Student: Which residue stands out at this site on the DUF2283 domain-containing protein from Spirosoma?

Tutor: A leucine in one of the target's helices, touched by all three CDR loops of the starting nanobody. Every structure and outcome here is a model's prediction, untested by experiment.

Student: The target sequence is: MIKIHYDDKYEYYLSYFEGIPVKILRDRKTGEILFDAGSVAECLGYESTQAMMSDDQVLDTINQHTQETGTTPLRRI

The starting nanobody, numbered sequentially rather than by an antibody scheme, is: QVQLVETGGGLVQAGGSLRLSCATSGFTSIGYSTGWYRQAPGKERELVASIIFVIGTNYADSVKGRFTISRDNAKNTISLEMNSLKPDDTAVYYCNIKTGRGGRYNNWGQGTQVTVSS

The two are predicted to dock like this:
């Protein structure tokens, strides 16, 4: 995992999953990890972030994760 | 060849527990998602629990708090821990891996019978 920059809220990292670059954010205040939605959409084979976010299976899973953890797994950069 | 083999089914009394396992082989990547489905006689196959890569885990409302799905990549195993079993949980349970773009390809196991007596 390679740190690529930071701002007031997040540190930004780059990692690779099966050769696909995935941007990862670390919340500087809480230490929580989030994944760039566009990178995840590419990994899962959606044509766009919007296509992924329109899939009910994805939305249901995001909602359950957020309810359980109090945080969302994804962020749009 | 892609293979999924379920084990751990059986007869159990209401209130009991079972742990299902799915041995996977022939897969070269993490894939889109893994999950457990079930089908009772006269009913359609329904999702029980799934894990979508990076995104998280989803449970059917009827099993939340009682069932836990997990995946062990080192052992190529997908597990379903089932607690507080009810007669309504009686079904054939199937392991599933979705692969390809947007999870377009389904890979199914043969199924394992779970019977919960009252």
């Amino acid at each position: 995992m390679i740190k690529i920059h930071y701002d007031d809220k997040y540190e930004y990292y780059l990692s690779y999953f099966e050769g696909i670059p995935v941007k990862i954010l670390r919340d500087r205040k809480t230490g929580e990890i989030l994944f760039d939605a566009g990178s995840v959409a590419e990994c899962l084979g959606y044509e766009s972030t919007q296509a992924m976010m329109s899939d009910d299976q994805v939305l249901d899973t995001i909602n359950q994760h957020t309810q359980e953890t109090g945080t969302t797994p994804l962020r749009r950069i | 060849q892609v293979q999924l083999v379920e084990t751990g089914g059986g007869l159990v009394q209401a209130g009991g527990s079972l742990r299902l396992s799915c041995a996977t082989s022939g897969f070269t990547s993490i894939g889109y998602s893994t999950g457990w489905y079930r089908q009772a006689p006269g009913k359609e196959r329904e999702l029980v629990a799934s894990i979508i890569f990076v995104i998280g885990t989803n449970y059917a409302d009827s099993v939340k708090g009682r069932f836990t799905i997990s995946r062990d990549n080192a052992k190529n195993t997908i597990s379903l821990e089932m607690n507080s079993l009810k007669p309504d949980d009686t079904a054939v349970y199937y392991c599933n891996i979705k692969t390809g773009r947007g999870g377009r390809y389904n890979n199914w196991g043969q199924g394992t019978q779970v019977t919960v007596s009252s």

Each candidate carries a substitution in the binder, beginning with Asn58 to Arg in CDR2. The asparagine packs against target Thr61 and Gln64, hydrogen-bonding to the latter. Is this candidate a poorer binder than the starting design?

Tutor: No, it is predicted to be better, and becomes the working design. Arginine keeps the packing and trades the hydrogen bond for a salt bridge with target Asp60. Its length and positive charge probably suit that acidic spot.

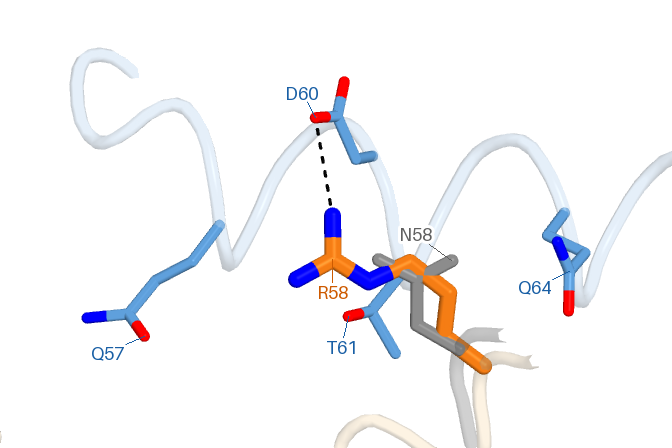
Asn58 to Arg beside target Asp60, Thr61 and Gln64, with the old side chain gray, the new one orange and target residues blue. Here and below, any dashes link polar atoms that lie close in one sampled model; some don't hold up in repeat predictions, and the text doesn't count them.

Student: Thr57 in CDR2 only grazes target Thr61 and Gln64. Does Thr57 to Val reduce affinity?

Tutor: No, predicted affinity seems steady, and threonine stays. The similarly sized valine grazes the same residues, so the hydroxyl appears to matter little.

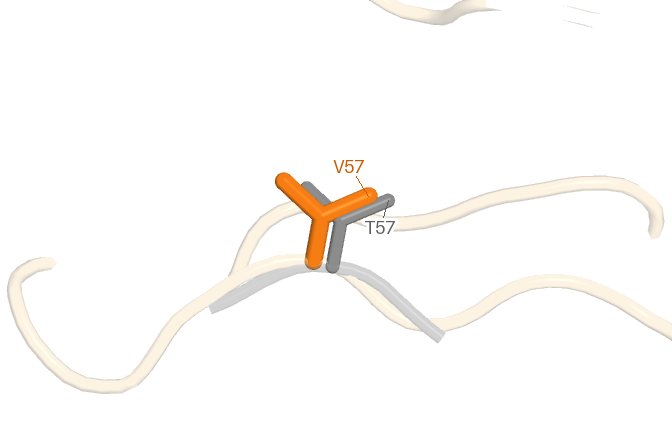
Thr57 to Val, with no target residue close enough to be drawn.

Student: Gly102 in CDR3 forms a backbone-to-backbone hydrogen bond with target Leu44. If I drop Gly102 to Asn from the panel, am I missing a better binder?

Tutor: No, drop it; modelled binding declines. Asparagine packs against target Tyr46, but the backbone bond moves to Gly45, and binder Tyr32 loses a hydrogen bond to target Gln57. The shifted loop may fit less well.

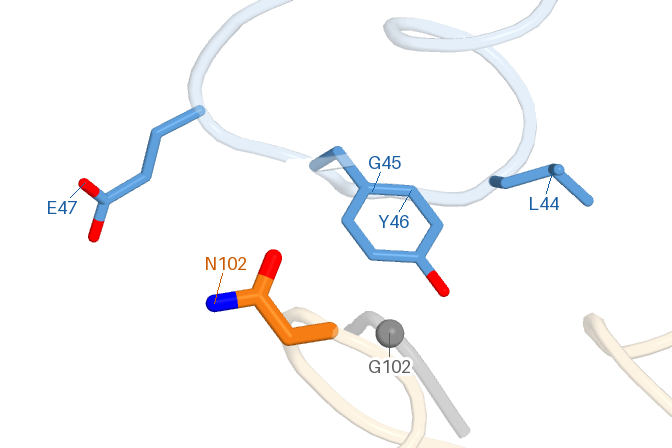
Gly102 to Asn beside target Leu44, Gly45, Tyr46 and Glu47.

Student: Ile30 in CDR1 rests against target Phe17, and its backbone hydrogen-bonds to Glu18. If Ile30 to Ser were built, would it beat the working design?

Tutor: Probably not; it is predicted to fall far short. No reliable pose emerges, so I can only infer that small, polar serine gives up useful hydrophobic contact.

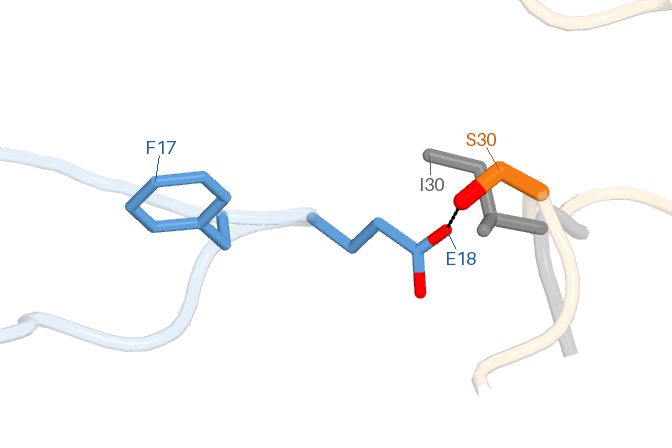
Ile30 to Ser beside target Phe17 and Glu18.

Student: Arg58 lies against target Asp60, Thr61 and Gln64, with its salt bridge to Asp60. Is Arg58 to Pro a poorer binder?

Tutor: Yes, far poorer in the prediction, and its placement is uncertain. Proline cannot form the salt bridge and, lacking a backbone NH, may distort the edge of CDR2.

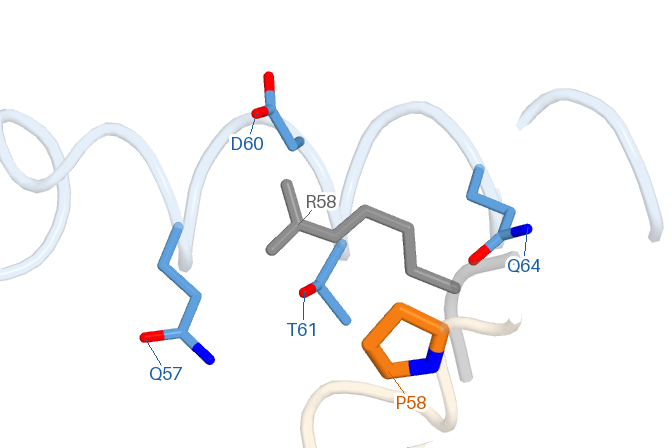
Arg58 to Pro beside target Gln57, Asp60, Thr61 and Gln64.

Student: Gly56 in CDR2 just brushes target Thr61. Does Gly56 to Leu reduce affinity?

Tutor: Yes, computed affinity drops sharply, with no trustworthy pose. Leucine may not fit against the helix, or the loop may need backbone angles that favor glycine.

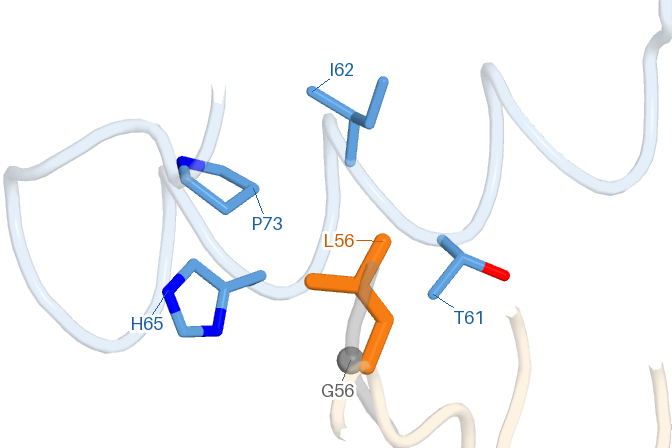
Gly56 to Leu laid onto the earlier design's pose, beside target Thr61, Ile62, His65 and Pro73.

Student: Back to Gly102 and its backbone bond with target Leu44. Would dropping Gly102 to Lys mean missing a better binder?

Tutor: Yes, keep it; it is predicted to bind far better and becomes the working design. Lysine retains that bond, packs against target Tyr46 and adds a backbone hydrogen bond to Gln57. Binder Ile55 also gains contact with target Met52 and Val58. Asparagine reaches Tyr46 too, so the difference may lie in doing so while keeping the Leu44 bond.

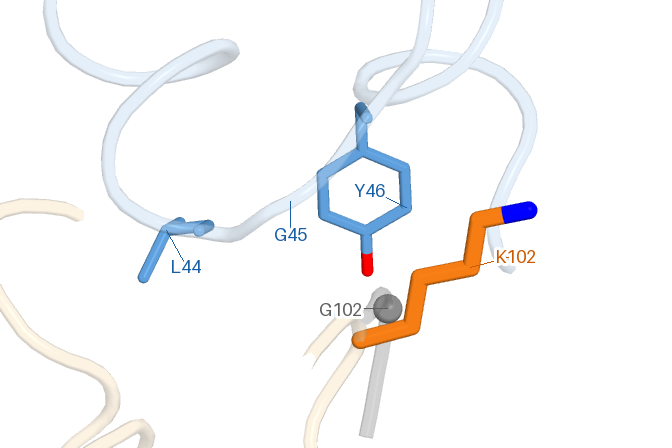
Gly102 to Lys beside target Leu44, Gly45 and Tyr46.

Student: Phe53 in CDR2 sits against target Phe17 and Leu44. Would Phe53 to Gln beat the working design?

Tutor: Probably not; the model has it falling short. Glutamine hardly reaches either residue, and a polar amide is presumably a poor replacement for a ring on this hydrophobic patch.

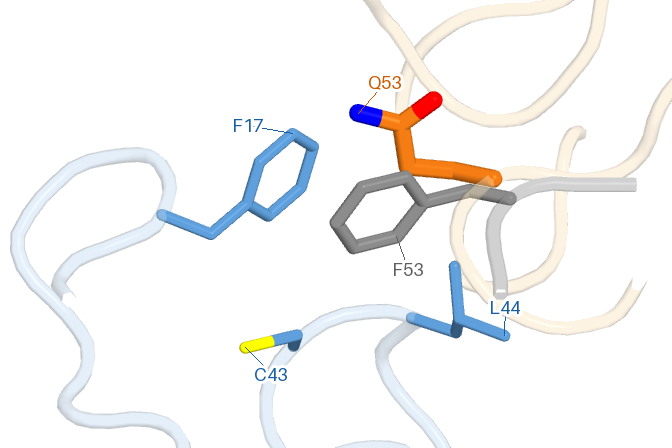
Phe53 to Gln beside target Phe17, Cys43 and Leu44.

Student: Ser33 in CDR1 has no consistent contact with the target. Is Ser33 to Ile a poorer binder?

Tutor: Yes, poorer by prediction. Isoleucine only skims target Leu44 and Gln57, while binder Tyr32 loses both its packing and its hydrogen bond with target Tyr46. The added bulk seems to displace its neighbor.

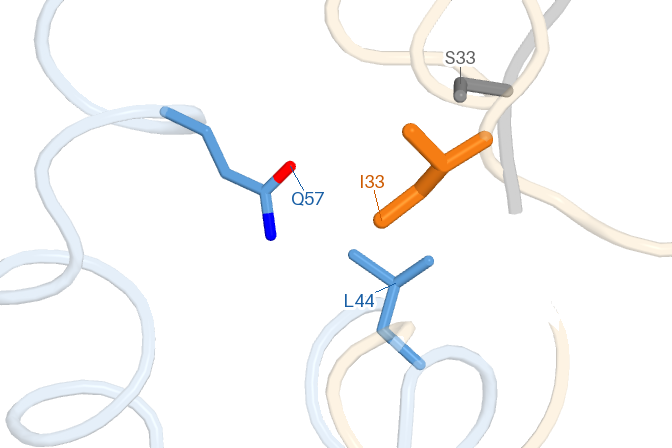
Ser33 to Ile beside target Leu44 and Gln57.

Student: With Lys102 in place, Gly56 lightly touches target Thr61 and His65. Does Gly56 to Leu reduce affinity in this setting?

Tutor: Yes, predicted affinity again falls steeply, and the pose is unreliable. The change in CDR3 apparently does nothing to accommodate leucine here.

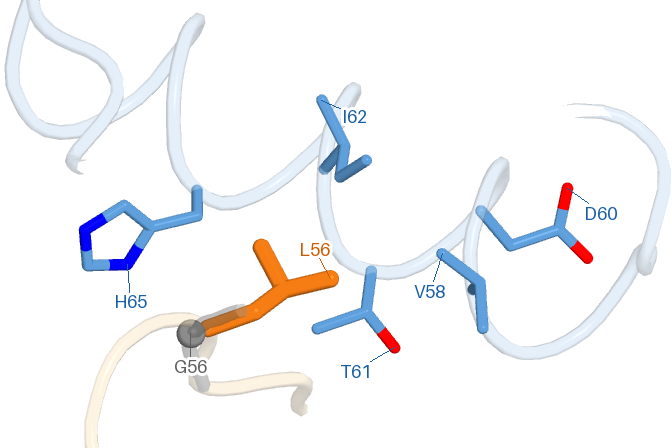
Gly56 to Leu laid onto the earlier design's pose, beside target Val58, Asp60, Thr61, Ile62 and His65.

Student: What about Gly56 to Arg, at that same spot by target Thr61 and His65? Would leaving it out cost me a better binder?

Tutor: No, leave it out; modelled binding declines greatly, without a dependable pose. Charged and hydrophobic side chains fare alike, which suggests a problem of space or backbone shape.

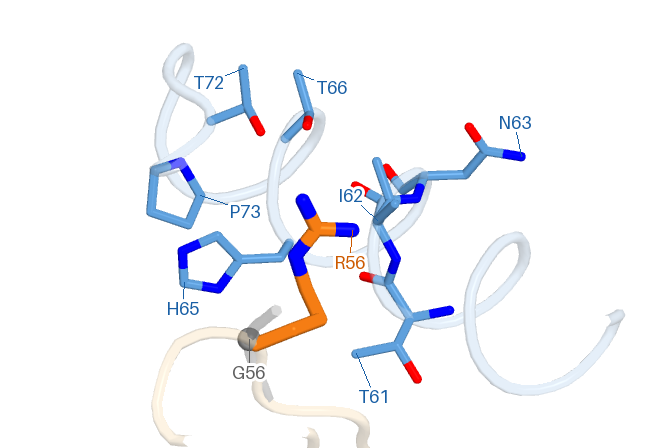
Gly56 to Arg laid onto the earlier design's pose, beside target Thr61, Ile62, His65 and Pro73.

Student: Take Phe53 again, against target Phe17 and Leu44. Would Phe53 to Leu outdo the working design?

Tutor: Probably not; it is expected to fall far short. Leucine loses Phe17 and scarcely touches Leu44, and binder Lys102 loses its bond to target Gln57. Hydrophobicity alone seems insufficient without the ring's reach. The contacts don't clearly explain why leucine fares worse than glutamine.

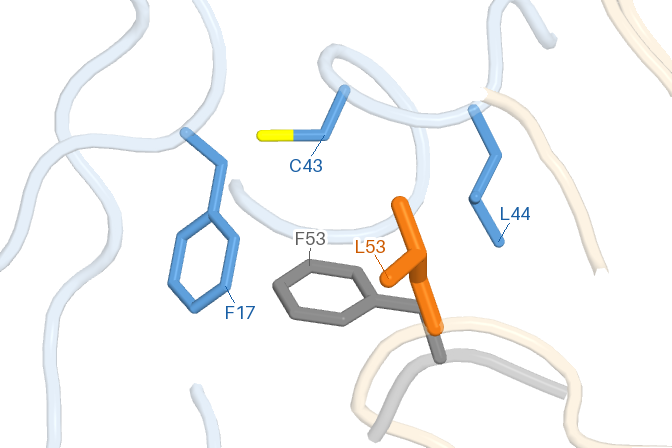
Phe53 to Leu beside target Phe17, Cys43 and Leu44.

Student: Tyr32 in CDR1 packs against target Leu44, Tyr46 and Gln57, hydrogen-bonding to the last two. Is Tyr32 to Ser a poorer binder?

Tutor: Yes, a much poorer one in the model. Serine touches target Phe17 instead, and binder Ile30 loses its hold on target Phe17 and Glu18. Without the ring, CDR1 probably settles differently.

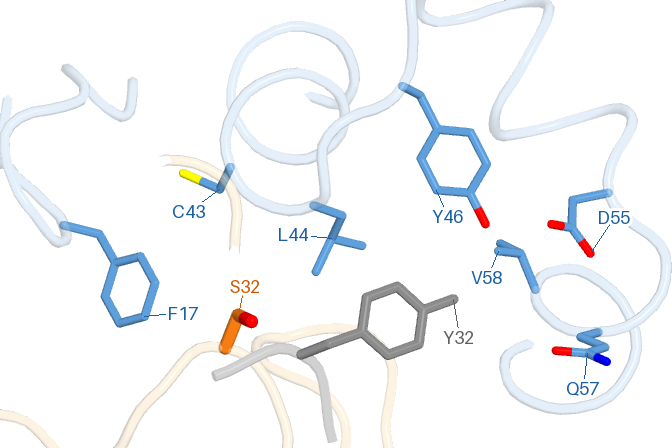
Tyr32 to Ser beside target Phe17, Leu44, Tyr46 and Gln57.

Student: Val54 in CDR2 contacts target Phe35 and Val40. Does Val54 to Leu reduce affinity?

Tutor: No, predicted affinity increases, and this becomes the working design. Leucine keeps both contacts and adds target Phe17, Val22 and Cys43. The longer side chain likely fills the hydrophobic pocket between strands and helix more fully, though binder Ile55 gives up target Met52 and Ile62 while gaining Val40.

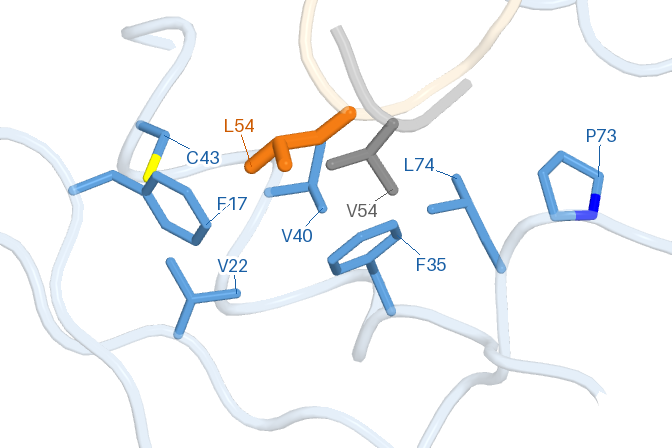
Val54 to Leu beside target Phe17, Val22, Phe35, Val40 and Cys43.

Student: Tyr32 still lies against target Leu44, Tyr46 and Gln57, with both hydrogen bonds. If I skip Tyr32 to Leu, am I missing a better binder?

Tutor: No, skip it; computed binding is much weaker. Leucine still packs against Leu44 and Tyr46, but loses Gln57 and both hydrogen bonds. Taken with serine, this suggests the position needs a large ring and a hydroxyl together.

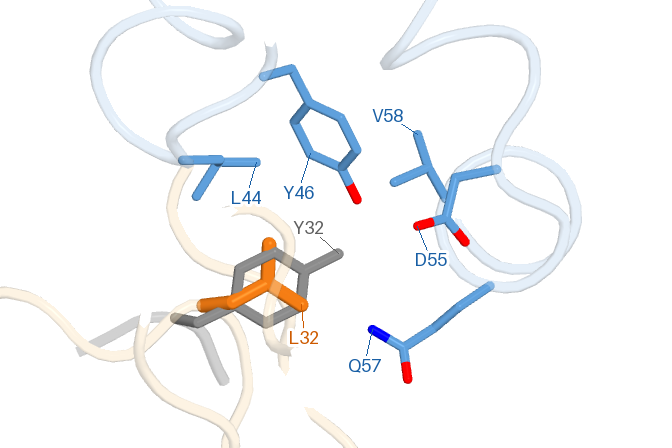
Tyr32 to Leu beside target Leu44, Tyr46 and Gln57.

Student: Arg101 in CDR3 packs against target Gly45 and hydrogen-bonds to its backbone. Would Arg101 to Tyr beat the working design?

Tutor: Probably not; it is predicted to fall short. Tyrosine keeps the packing but not the hydrogen bond. Flexible arginine is probably better at presenting a donor to that backbone.

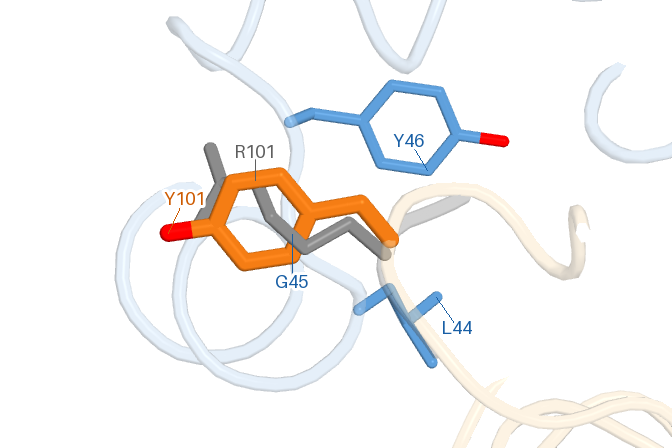
Arg101 to Tyr beside target Leu44, Gly45 and Tyr46.

Student: Ile52 in CDR2 rests on target Gln57 and Val58. Is Ile52 to Ala a poorer binder?

Tutor: Yes, far poorer by prediction. Alanine merely brushes target Thr61, and binder Tyr32, Leu54 and Ile55 each lose a contact. Isoleucine's bulk appears to support its neighbors as well as cover the helix.

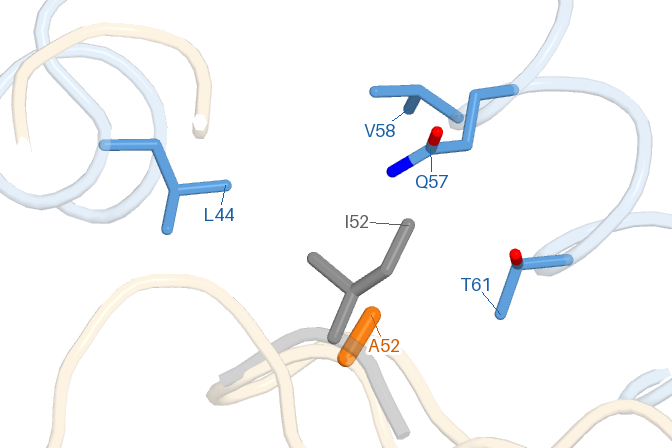
Ile52 to Ala beside target Leu44, Gln57, Val58 and Thr61.

Student: Ile55 in CDR2 packs against target Val40, Leu44, Val58 and Thr61. Does Ile55 to Val reduce affinity?

Tutor: No, modelled affinity seems steady, and isoleucine stays. Valine touches only target Thr61 and Ile62, so the contacts don't explain the even result.

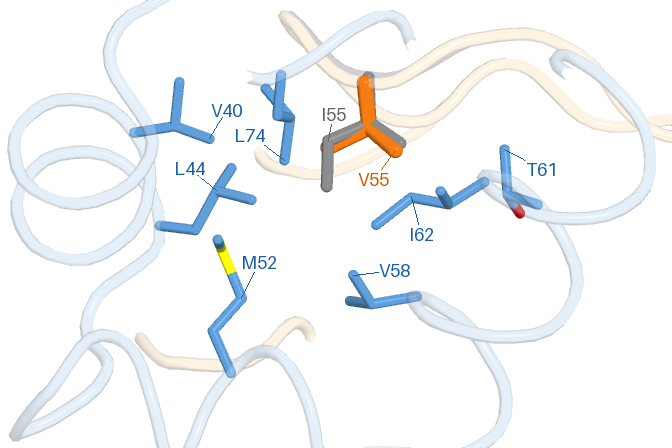
Ile55 to Val beside target Val40, Leu44, Val58, Thr61 and Ile62.

Student: Which design comes out best overall?

Tutor: The one combining Asn58 to Arg, Gly102 to Lys and Val54 to Leu. It is predicted to bind far better than the start, with a confidently modelled interface in which binder Lys102 also forms a salt bridge with target Glu47.

Its sequence is: QVQLVETGGGLVQAGGSLRLSCATSGFTSIGYSTGWYRQAPGKERELVASIIFLIGTRYADSVKGRFTISRDNAKNTISLEMNSLKPDDTAVYYCNIKTGRKGRYNNWGQGTQVTVSS

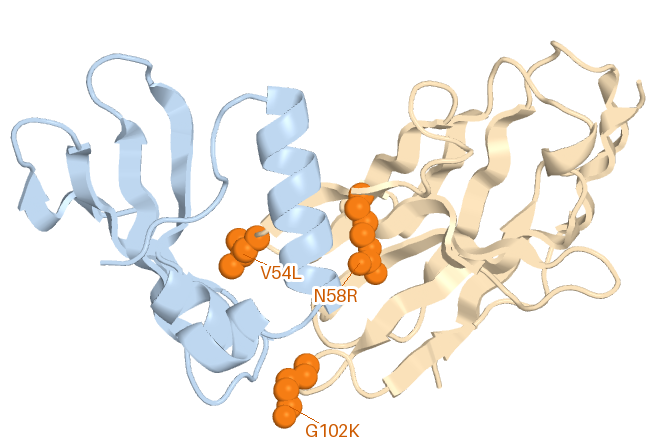
The final complex, with the target pale blue, the binder pale orange and side chains that differ from the start as orange spheres.

Student: So what does this target want from a binder?

Tutor: The predictions favor a hydrophobic CDR2 around target Leu44 and the adjoining pocket: bulky Ile52, aromatic Phe53, pocket-filling Leu54, and isoleucine or valine at 55. In CDR1, they favor Ile30 near target Phe17 and Glu18, and Tyr32 bonding to target Tyr46 and Gln57. Around the rim, they favor long, basic side chains: Arg58 for target Asp60, Arg101 for the backbone of target Gly45, and Lys102 lying along target Tyr46 with its backbone bond to Leu44 intact.

They argue against shrinking binder positions 30, 32, 52 or 53, adding bulk at Ser33 or Gly56, placing proline at 58, or giving up CDR3's hydrogen bonds to the backbone of target Leu44 and Gly45.